# Nanobody variants against a Collinsella plasmid stabilization system protein

The target was the plasmid stabilization system protein from Collinsella.

Target sequence: MKRSRLPTTSRHVMAYKVIETDAVRDELVRTLDYLEFVLFESSFAKKLAGAYLEFLGNIKSFPAMCPEARDSRLRAAGYRKASLLGYVVLYLVKGDTVAVVHLFHQSQDYAQLV

Starting nanobody, numbered sequentially along its chain: EVQLVESGGGLVQAGGSLRLSCAASGFTVSSAVMSWYRQAPGKQRVVVASINNSGGTYYSNSVKGRFTISRDNAKNTVYLQMNSLKPEDTAVYYCAAGLINTITLSQSDYWGQGTQVTVSS

Co-folded model of the target and the binder:
Amino acid sequence: MKRSRLPTTSRHVMAYKVIETDAVRDELVRTLDYLEFVLFESSFAKKLAGAYLEFLGNIKSFPAMCPEARDSRLRAAGYRKASLLGYVVLYLVKGDTVAVVHLFHQSQDYAQLV
Amino acid sequence: EVQLVESGGGLVQAGGSLRLSCAASGFTVSSAVMSWYRQAPGKQRVVVASINNSGGTYYSNSVKGRFTISRDNAKNTVYLQMNSLKPEDTAVYYCAAGLINTITLSQSDYWGQGTQVTVSS
């Protein structure tokens, strides 16, 4: 396949537009709260939050840096998968926008939940 | 209060080298995602390289193997070492910082003014 087309306008050329769905924000907050207030793992919760925010910074510059999801249905729908400290973040690249859609623990059967 | 000041641009012949510097103030470079972008005349501003809070680096395909991003935490400065320069590398180079706040779960973007790099054949 030939290279992807160049970005189109100066408003978008500094980085891809990254949006987070309500679902991924809720999943992130619940995960961090559970780690901190139920498991008493506040240091790990901070590391996970940092890794997530670092990931957001990276994909706005390098949206194709993570592999496609291995599950055939998710791959056919265009999902890419990032692995962050035992968690999986699912995202899609559509034009000049990156949509970050879900965060799950790697042990979950997350293909069934999407 | 957040400032990014690029320097080290200039005119260089093809095959030559330059090192760009981005001096940061108002935050610590090791606590941000630091990036270099470039914009050639009449073209879109595109990413060149980035360095994560944790020190991981990423490069666009057009510069892999020729450019190296690094940082010096003591000087609060990020560098772009550019080797084997080509006329296609001619652009204004911008330093960018993505400041992370793990309490608000947010990131704020800041940009420098840019430094011109011109590669002549």

All structures and binding outcomes described here were predicted by computation, and none was measured.

## CDR3 beside target L53, G57 and K60

The first variant changed S to T at position 106 of the binder, in CDR3, and scored below the starting design. S106 had only grazed target L53, and with threonine the complex could not be modelled with confidence. The added methyl group may have constrained the loop, but so marginal a contact did not explain the result. The starting design remained the running best.

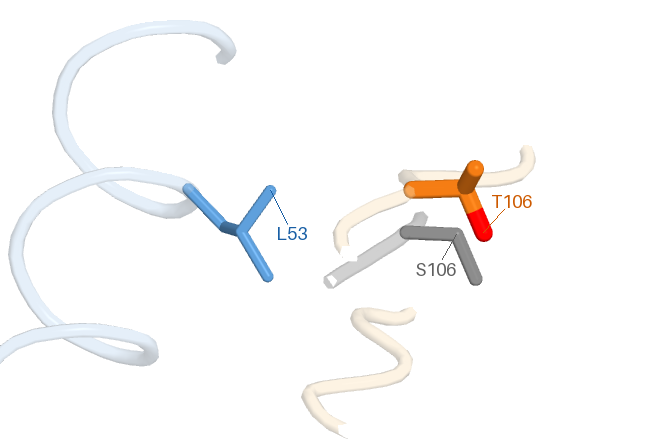
S to T at position 106 beside target L53, with the old side chain in gray, the new one in orange and the target in blue. These views use one predicted model apiece and draw its polar contacts as dashes; the discussion ignores those that don't recur across predictions.

The mutation G to F at position 98, also in CDR3, outperformed the running best in silico. Glycine had made no lasting contact with the target, whereas the phenylalanine ring lay against target G57 and K60. A glycine in a helix, such as G57, leaves a shallow surface that a flat ring can cover, which probably contributed. Elsewhere, binder V33 gained packing against target G57, binder S50 against target F62 and binder N53 against target E54, while binder Y58 lost target N58. F98 was carried forward.

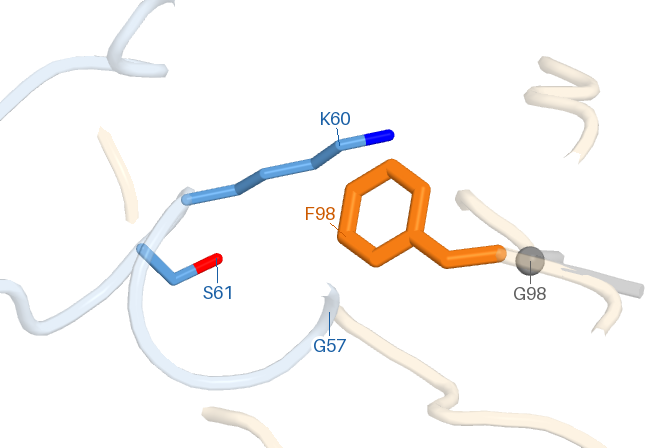
G to F at position 98, with target G57, K60 and S61.

Changing F to M at position 98 had a negative predicted effect. Methionine still reached target G57 but no longer met K60, and the binder shifted on the target. Binder Y58 regained target N58, while binder V33, Y37 and N53 lost their packing against target G57, A15 and E54, respectively. A flexible hydrophobic chain apparently could not stand in for the broad, rigid ring, and F98 stayed.

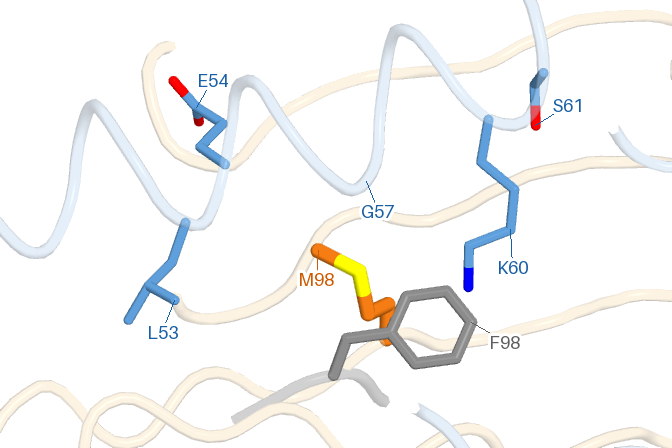
F to M at position 98, with target L53, E54, G57, K60 and S61.

## CDR1 and CDR2 facing target E54 through M65

A variant with S to Y at position 50, in CDR2, ranked far lower than the running best. The small serine had fitted against target F62, and tyrosine left the binder without a reliable placement. There was probably too little room there for a ring with a hydroxyl at its tip.

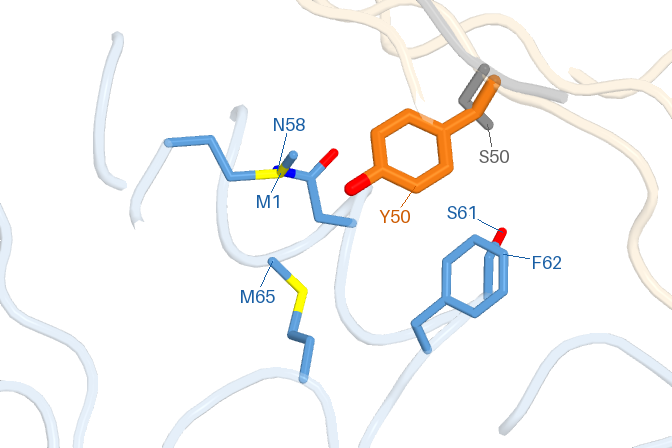
S to Y at position 50, with target N58, S61, F62 and M65.

The mutation N to Y at position 52 was predicted to impair binding severely. N52 had rested against target E54, as had binder V33, N53 and I100, and no dependable complex emerged once it was replaced. A bulky aromatic side chain may have been hard to accommodate in so busy a region.

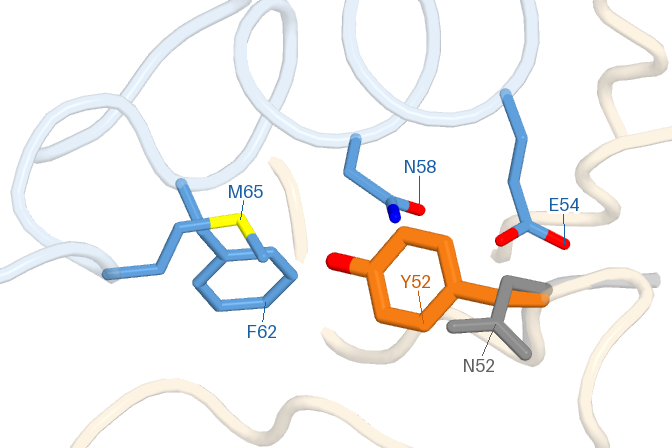
N to Y at position 52, laid onto the earlier design's pose, with target E54, N58, F62 and M65.

In CDR1, V to L at position 33 scored far below the running best. Valine had sat against target E54 and G57, directly on the helix, while the leucine variant had no convincing bound arrangement. Both residues are hydrophobic, so the likelier cause was leucine's extra length or different branching.

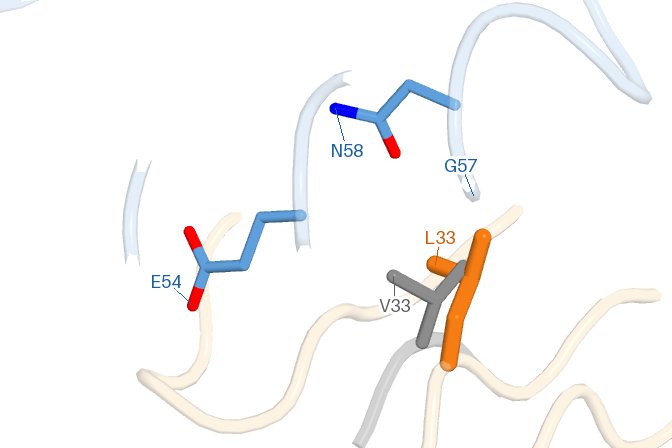
V to L at position 33, with target E54, G57 and N58.

The variant carrying Y to E at position 58 ranked about level with the running best and was not kept. Glutamate lay against target F62 and M65, just as tyrosine had. Its methylene groups may have supplied enough nonpolar surface, which suggested that this CDR2 contact did not depend on an aromatic ring.

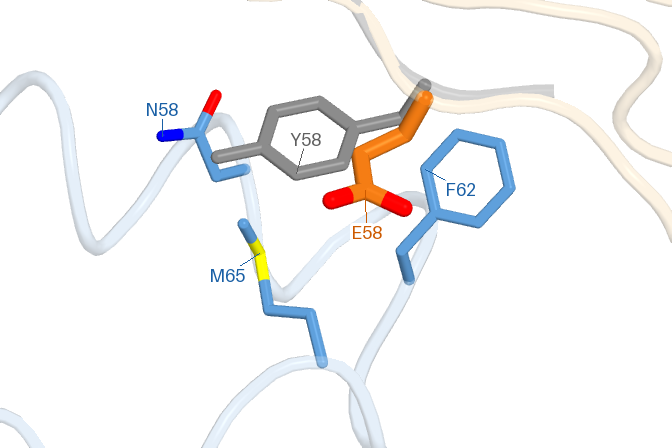
Y to E at position 58, with target N58, F62 and M65.

For V to W at position 33, the predicted effect was strongly negative. In place of valine's close fit against target E54 and G57, there was no trustworthy model of the interface. Taken with the leucine variant, this pointed to a tight space that suited a compact side chain.

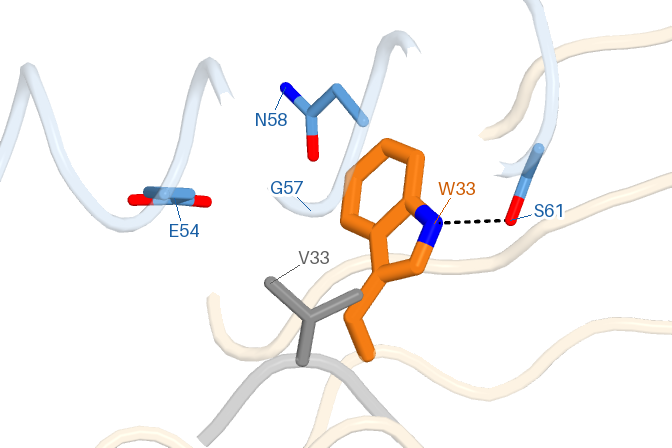
V to W at position 33, with target E54, G57, N58 and S61.

The mutation N to K at position 52 underperformed in silico by a wide margin. Asparagine had touched target E54, so a positive charge might have seemed a natural partner, yet the lysine variant could not be placed with confidence. Lysine and tyrosine both reach farther than asparagine, and fit appeared to matter more here than charge.

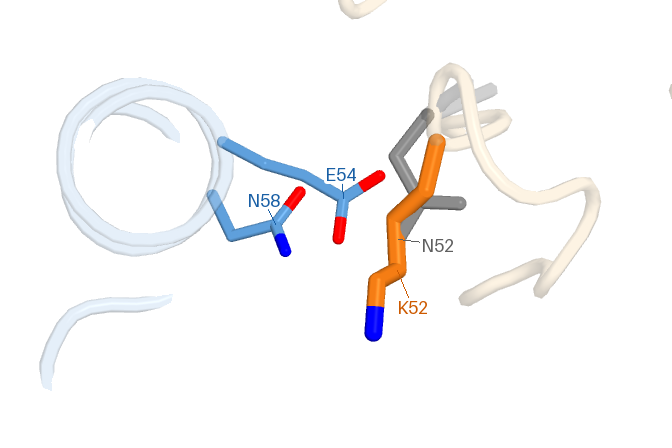
N to K at position 52, with target E54 and N58.

Changing Y to W at position 59 left the ranking essentially unchanged, and Y59 was retained. Both rings only brushed target F62. The position seemed to lie at the rim of the interface, where a larger aromatic group had little to gain or disturb.

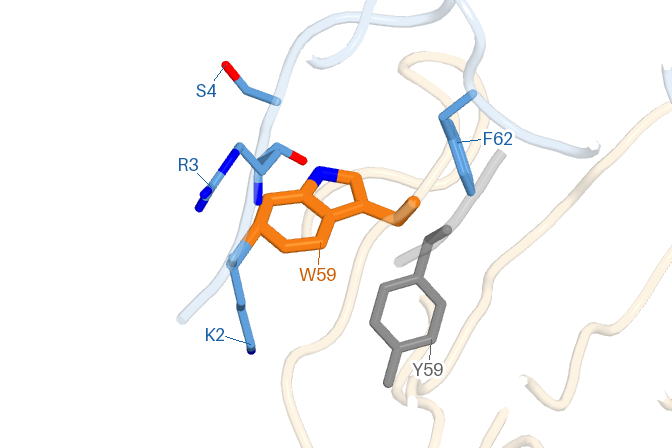
Y to W at position 59, with target K2, R3, S4 and F62.

With S to F at position 50, the design scored below the running best. Phenylalanine kept serine's contact with target F62 and extended to target N58 and M65, but binder N53 lost its packing against target E54. The penalty was milder than with tyrosine, perhaps because there was no hydroxyl to accommodate. Either ring may have wedged CDR2 out of position, and touching more of the target brought no advantage.

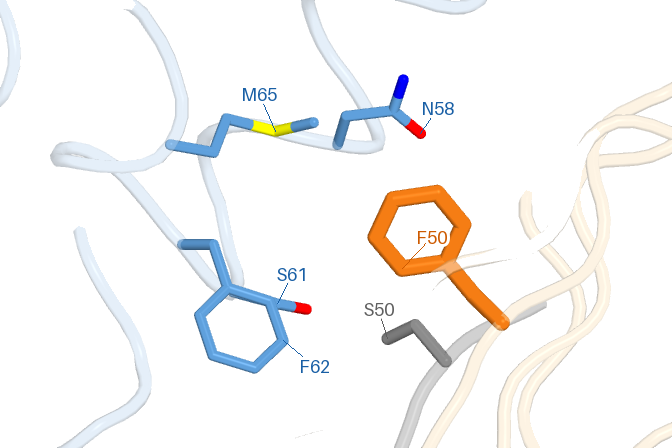
S to F at position 50, with target N58, S61, F62 and M65.

## Polar side chains near target K60, S61 and E54

In CDR3, D to Y at position 109 ranked far lower than the running best, which still differed from the start only by F98. Aspartate had formed a salt bridge with target K60, and the tyrosine variant gave no reliable complex. Removing the negative charge opposite that lysine was a plausible cause.

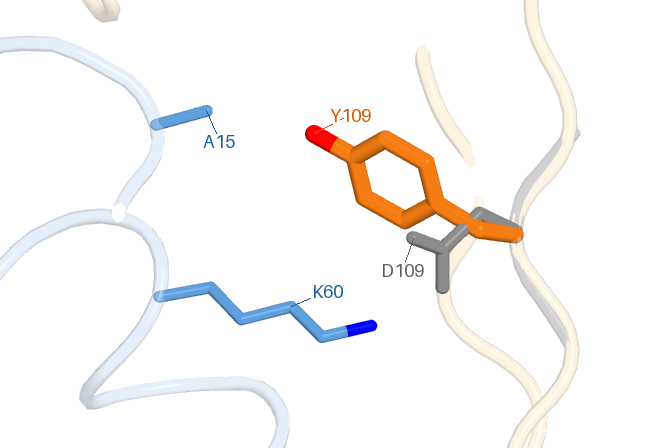
D to Y at position 109, laid onto the earlier design's pose, with target A15 and K60.

The mutation S to Q at position 35, in CDR1, had a large negative predicted effect. Serine had made only glancing contact with target S61, and with glutamine the binder's placement became uncertain. The old contact alone did not account for this, although the longer side chain may have lacked room between the two proteins.

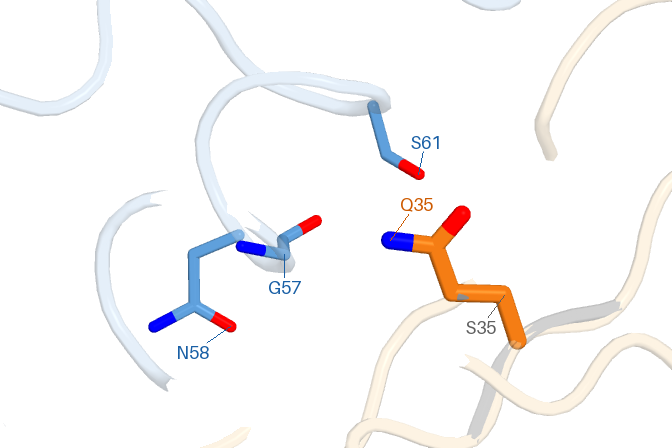
S to Q at position 35, laid onto the earlier design's pose, with target G57, N58 and S61.

A variant with S to R at position 54, in CDR2, scored far below the running best. Binder S54 had hydrogen-bonded to target E54 through its own backbone, and the arginine variant yielded no credible interface. A backbone bond need not depend on the side chain, so arginine may instead have disturbed the loop's shape or crowded its neighbours.

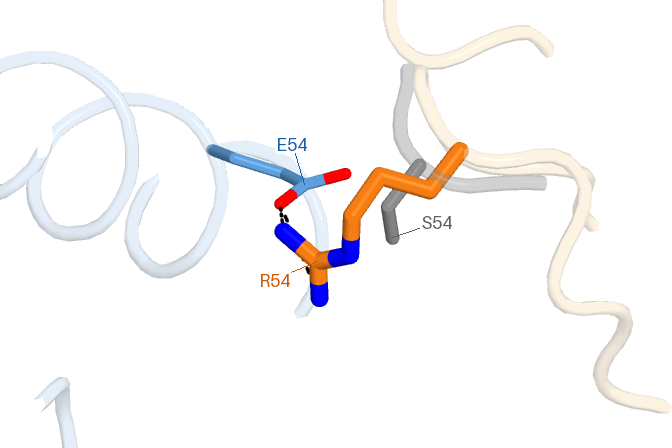
S to R at binder position 54, with target E54.

Changing D to W at position 109 was predicted to impair binding greatly. Tryptophan could not reproduce the salt bridge to target K60, and the binder again had no well-defined placement. Both replacements at this position removed charge and added bulk, so the two effects could not be separated.

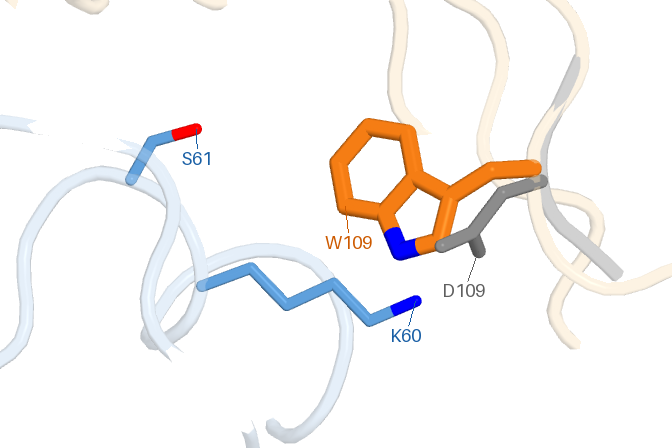
D to W at position 109, laid onto the earlier design's pose, with target K60 and S61.

## Loop contacts along the target's helices

The CDR3 mutation L to K at position 105 heavily underperformed the running best in silico. Leucine had nestled against target L32 while its backbone hydrogen-bonded to target R25. No complex could be confidently predicted with lysine, whose charge was probably ill suited to a hydrophobic patch beside a positively charged arginine.

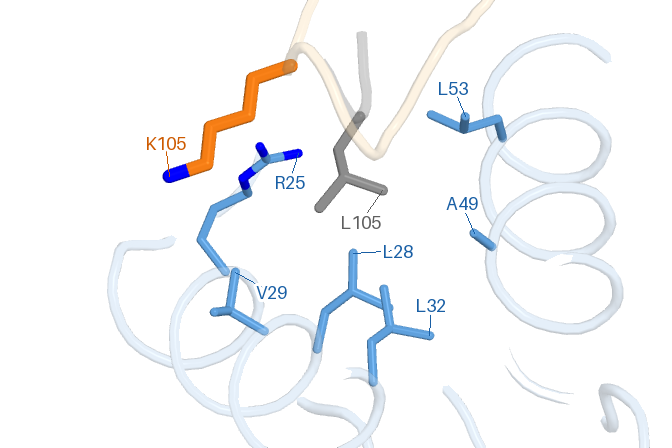
L to K at position 105, laid onto the earlier design's pose, with target R25, L28, V29, L32, A49 and L53.

In CDR2, N to R at position 53 ranked higher than the running best. Asparagine had lain against target E54 and hydrogen-bonded to it through the binder backbone. Arginine preserved both interactions, added a salt bridge to E54, and reached target G50, touching it and hydrogen-bonding to its backbone. These gains apparently outweighed the loss of binder V33's contact with target G57 and of binder S54's backbone bond to target E54. Unlike the basic residues tried at positions 52 and 54, this one seemed well placed to meet the glutamate. R53 joined F98 in the running best.

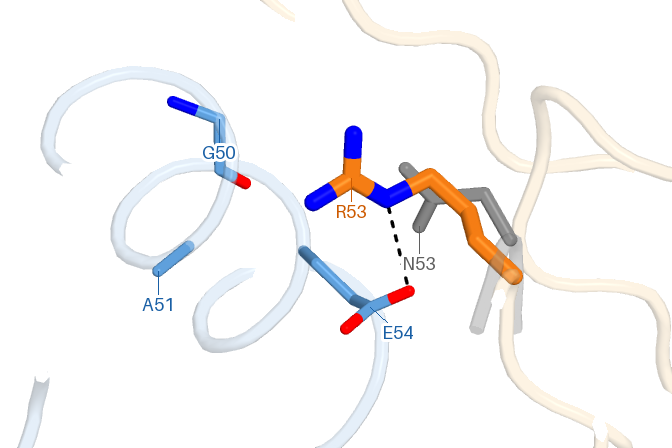
N to R at position 53, with target G50, A51 and E54.

The mutation Q to V at position 107, in CDR3, was predicted to improve binding. Glutamine had hydrogen-bonded to target K60 and to the backbone of target L53. Valine gave up those bonds and instead packed against target L53, L56 and K60. The leucines and the aliphatic stem of the lysine probably offered a better setting for a small hydrophobic group than for an amide, which is costly to remove from water. Binder T102 also gained target L53, and binder F98 exchanged target G57 for A15. V107 was kept.

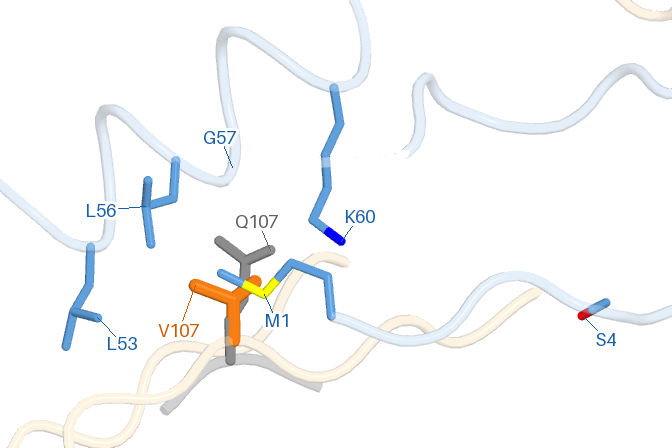
Q to V at position 107, with target L53, L56, G57 and K60.

## The interface as a whole

The best design overall combined G to F at position 98, N to R at position 53 and Q to V at position 107. It ranked far higher than the start, and its interface was predicted with confidence.

Final sequence: EVQLVESGGGLVQAGGSLRLSCAASGFTVSSAVMSWYRQAPGKQRVVVASINRSGGTYYSNSVKGRFTISRDNAKNTVYLQMNSLKPEDTAVYYCAAFLINTITLSVSDYWGQGTQVTVSS

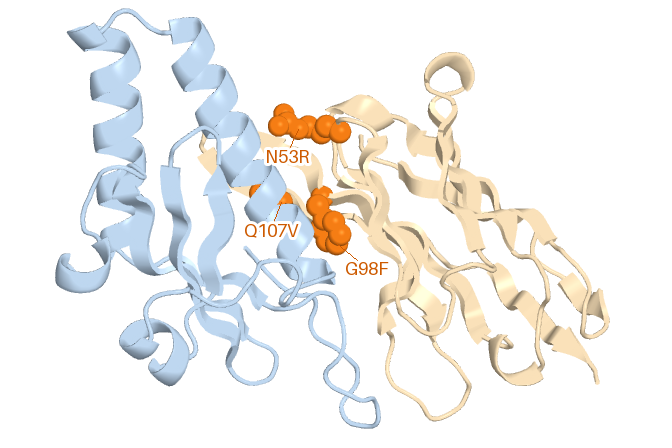
The whole final complex, with the target in pale blue, the binder in pale orange and the side chains that differ from the start as orange spheres.

In CDR3, the predictions favored hydrophobic packing alongside a charge pair: an aromatic ring at position 98 against target A15 and K60, a compact nonpolar residue at 107 against target L53 and L56, leucine at 105 against target L32, and aspartate at 109 opposite target K60. In CDR2 they favored arginine at 53, paired with target E54. Binder I100 and T102 also lay on the target's helix, while framework residues Y37, Q44, R45, V47 and W111 together covered target V13 to A15, S61 and F62, though none of these binder positions was varied.

Elsewhere the predictions favored keeping side chains small, as in binder V33, S35, S50, N52, S54 and S106, while positions 58 and 59 each tolerated the replacement tried. They argued against enlarging those small residues, putting a charge at 105, trading the acid at 109 for an aromatic ring, or placing a long basic side chain at 52 or 54 simply because target E54 was close.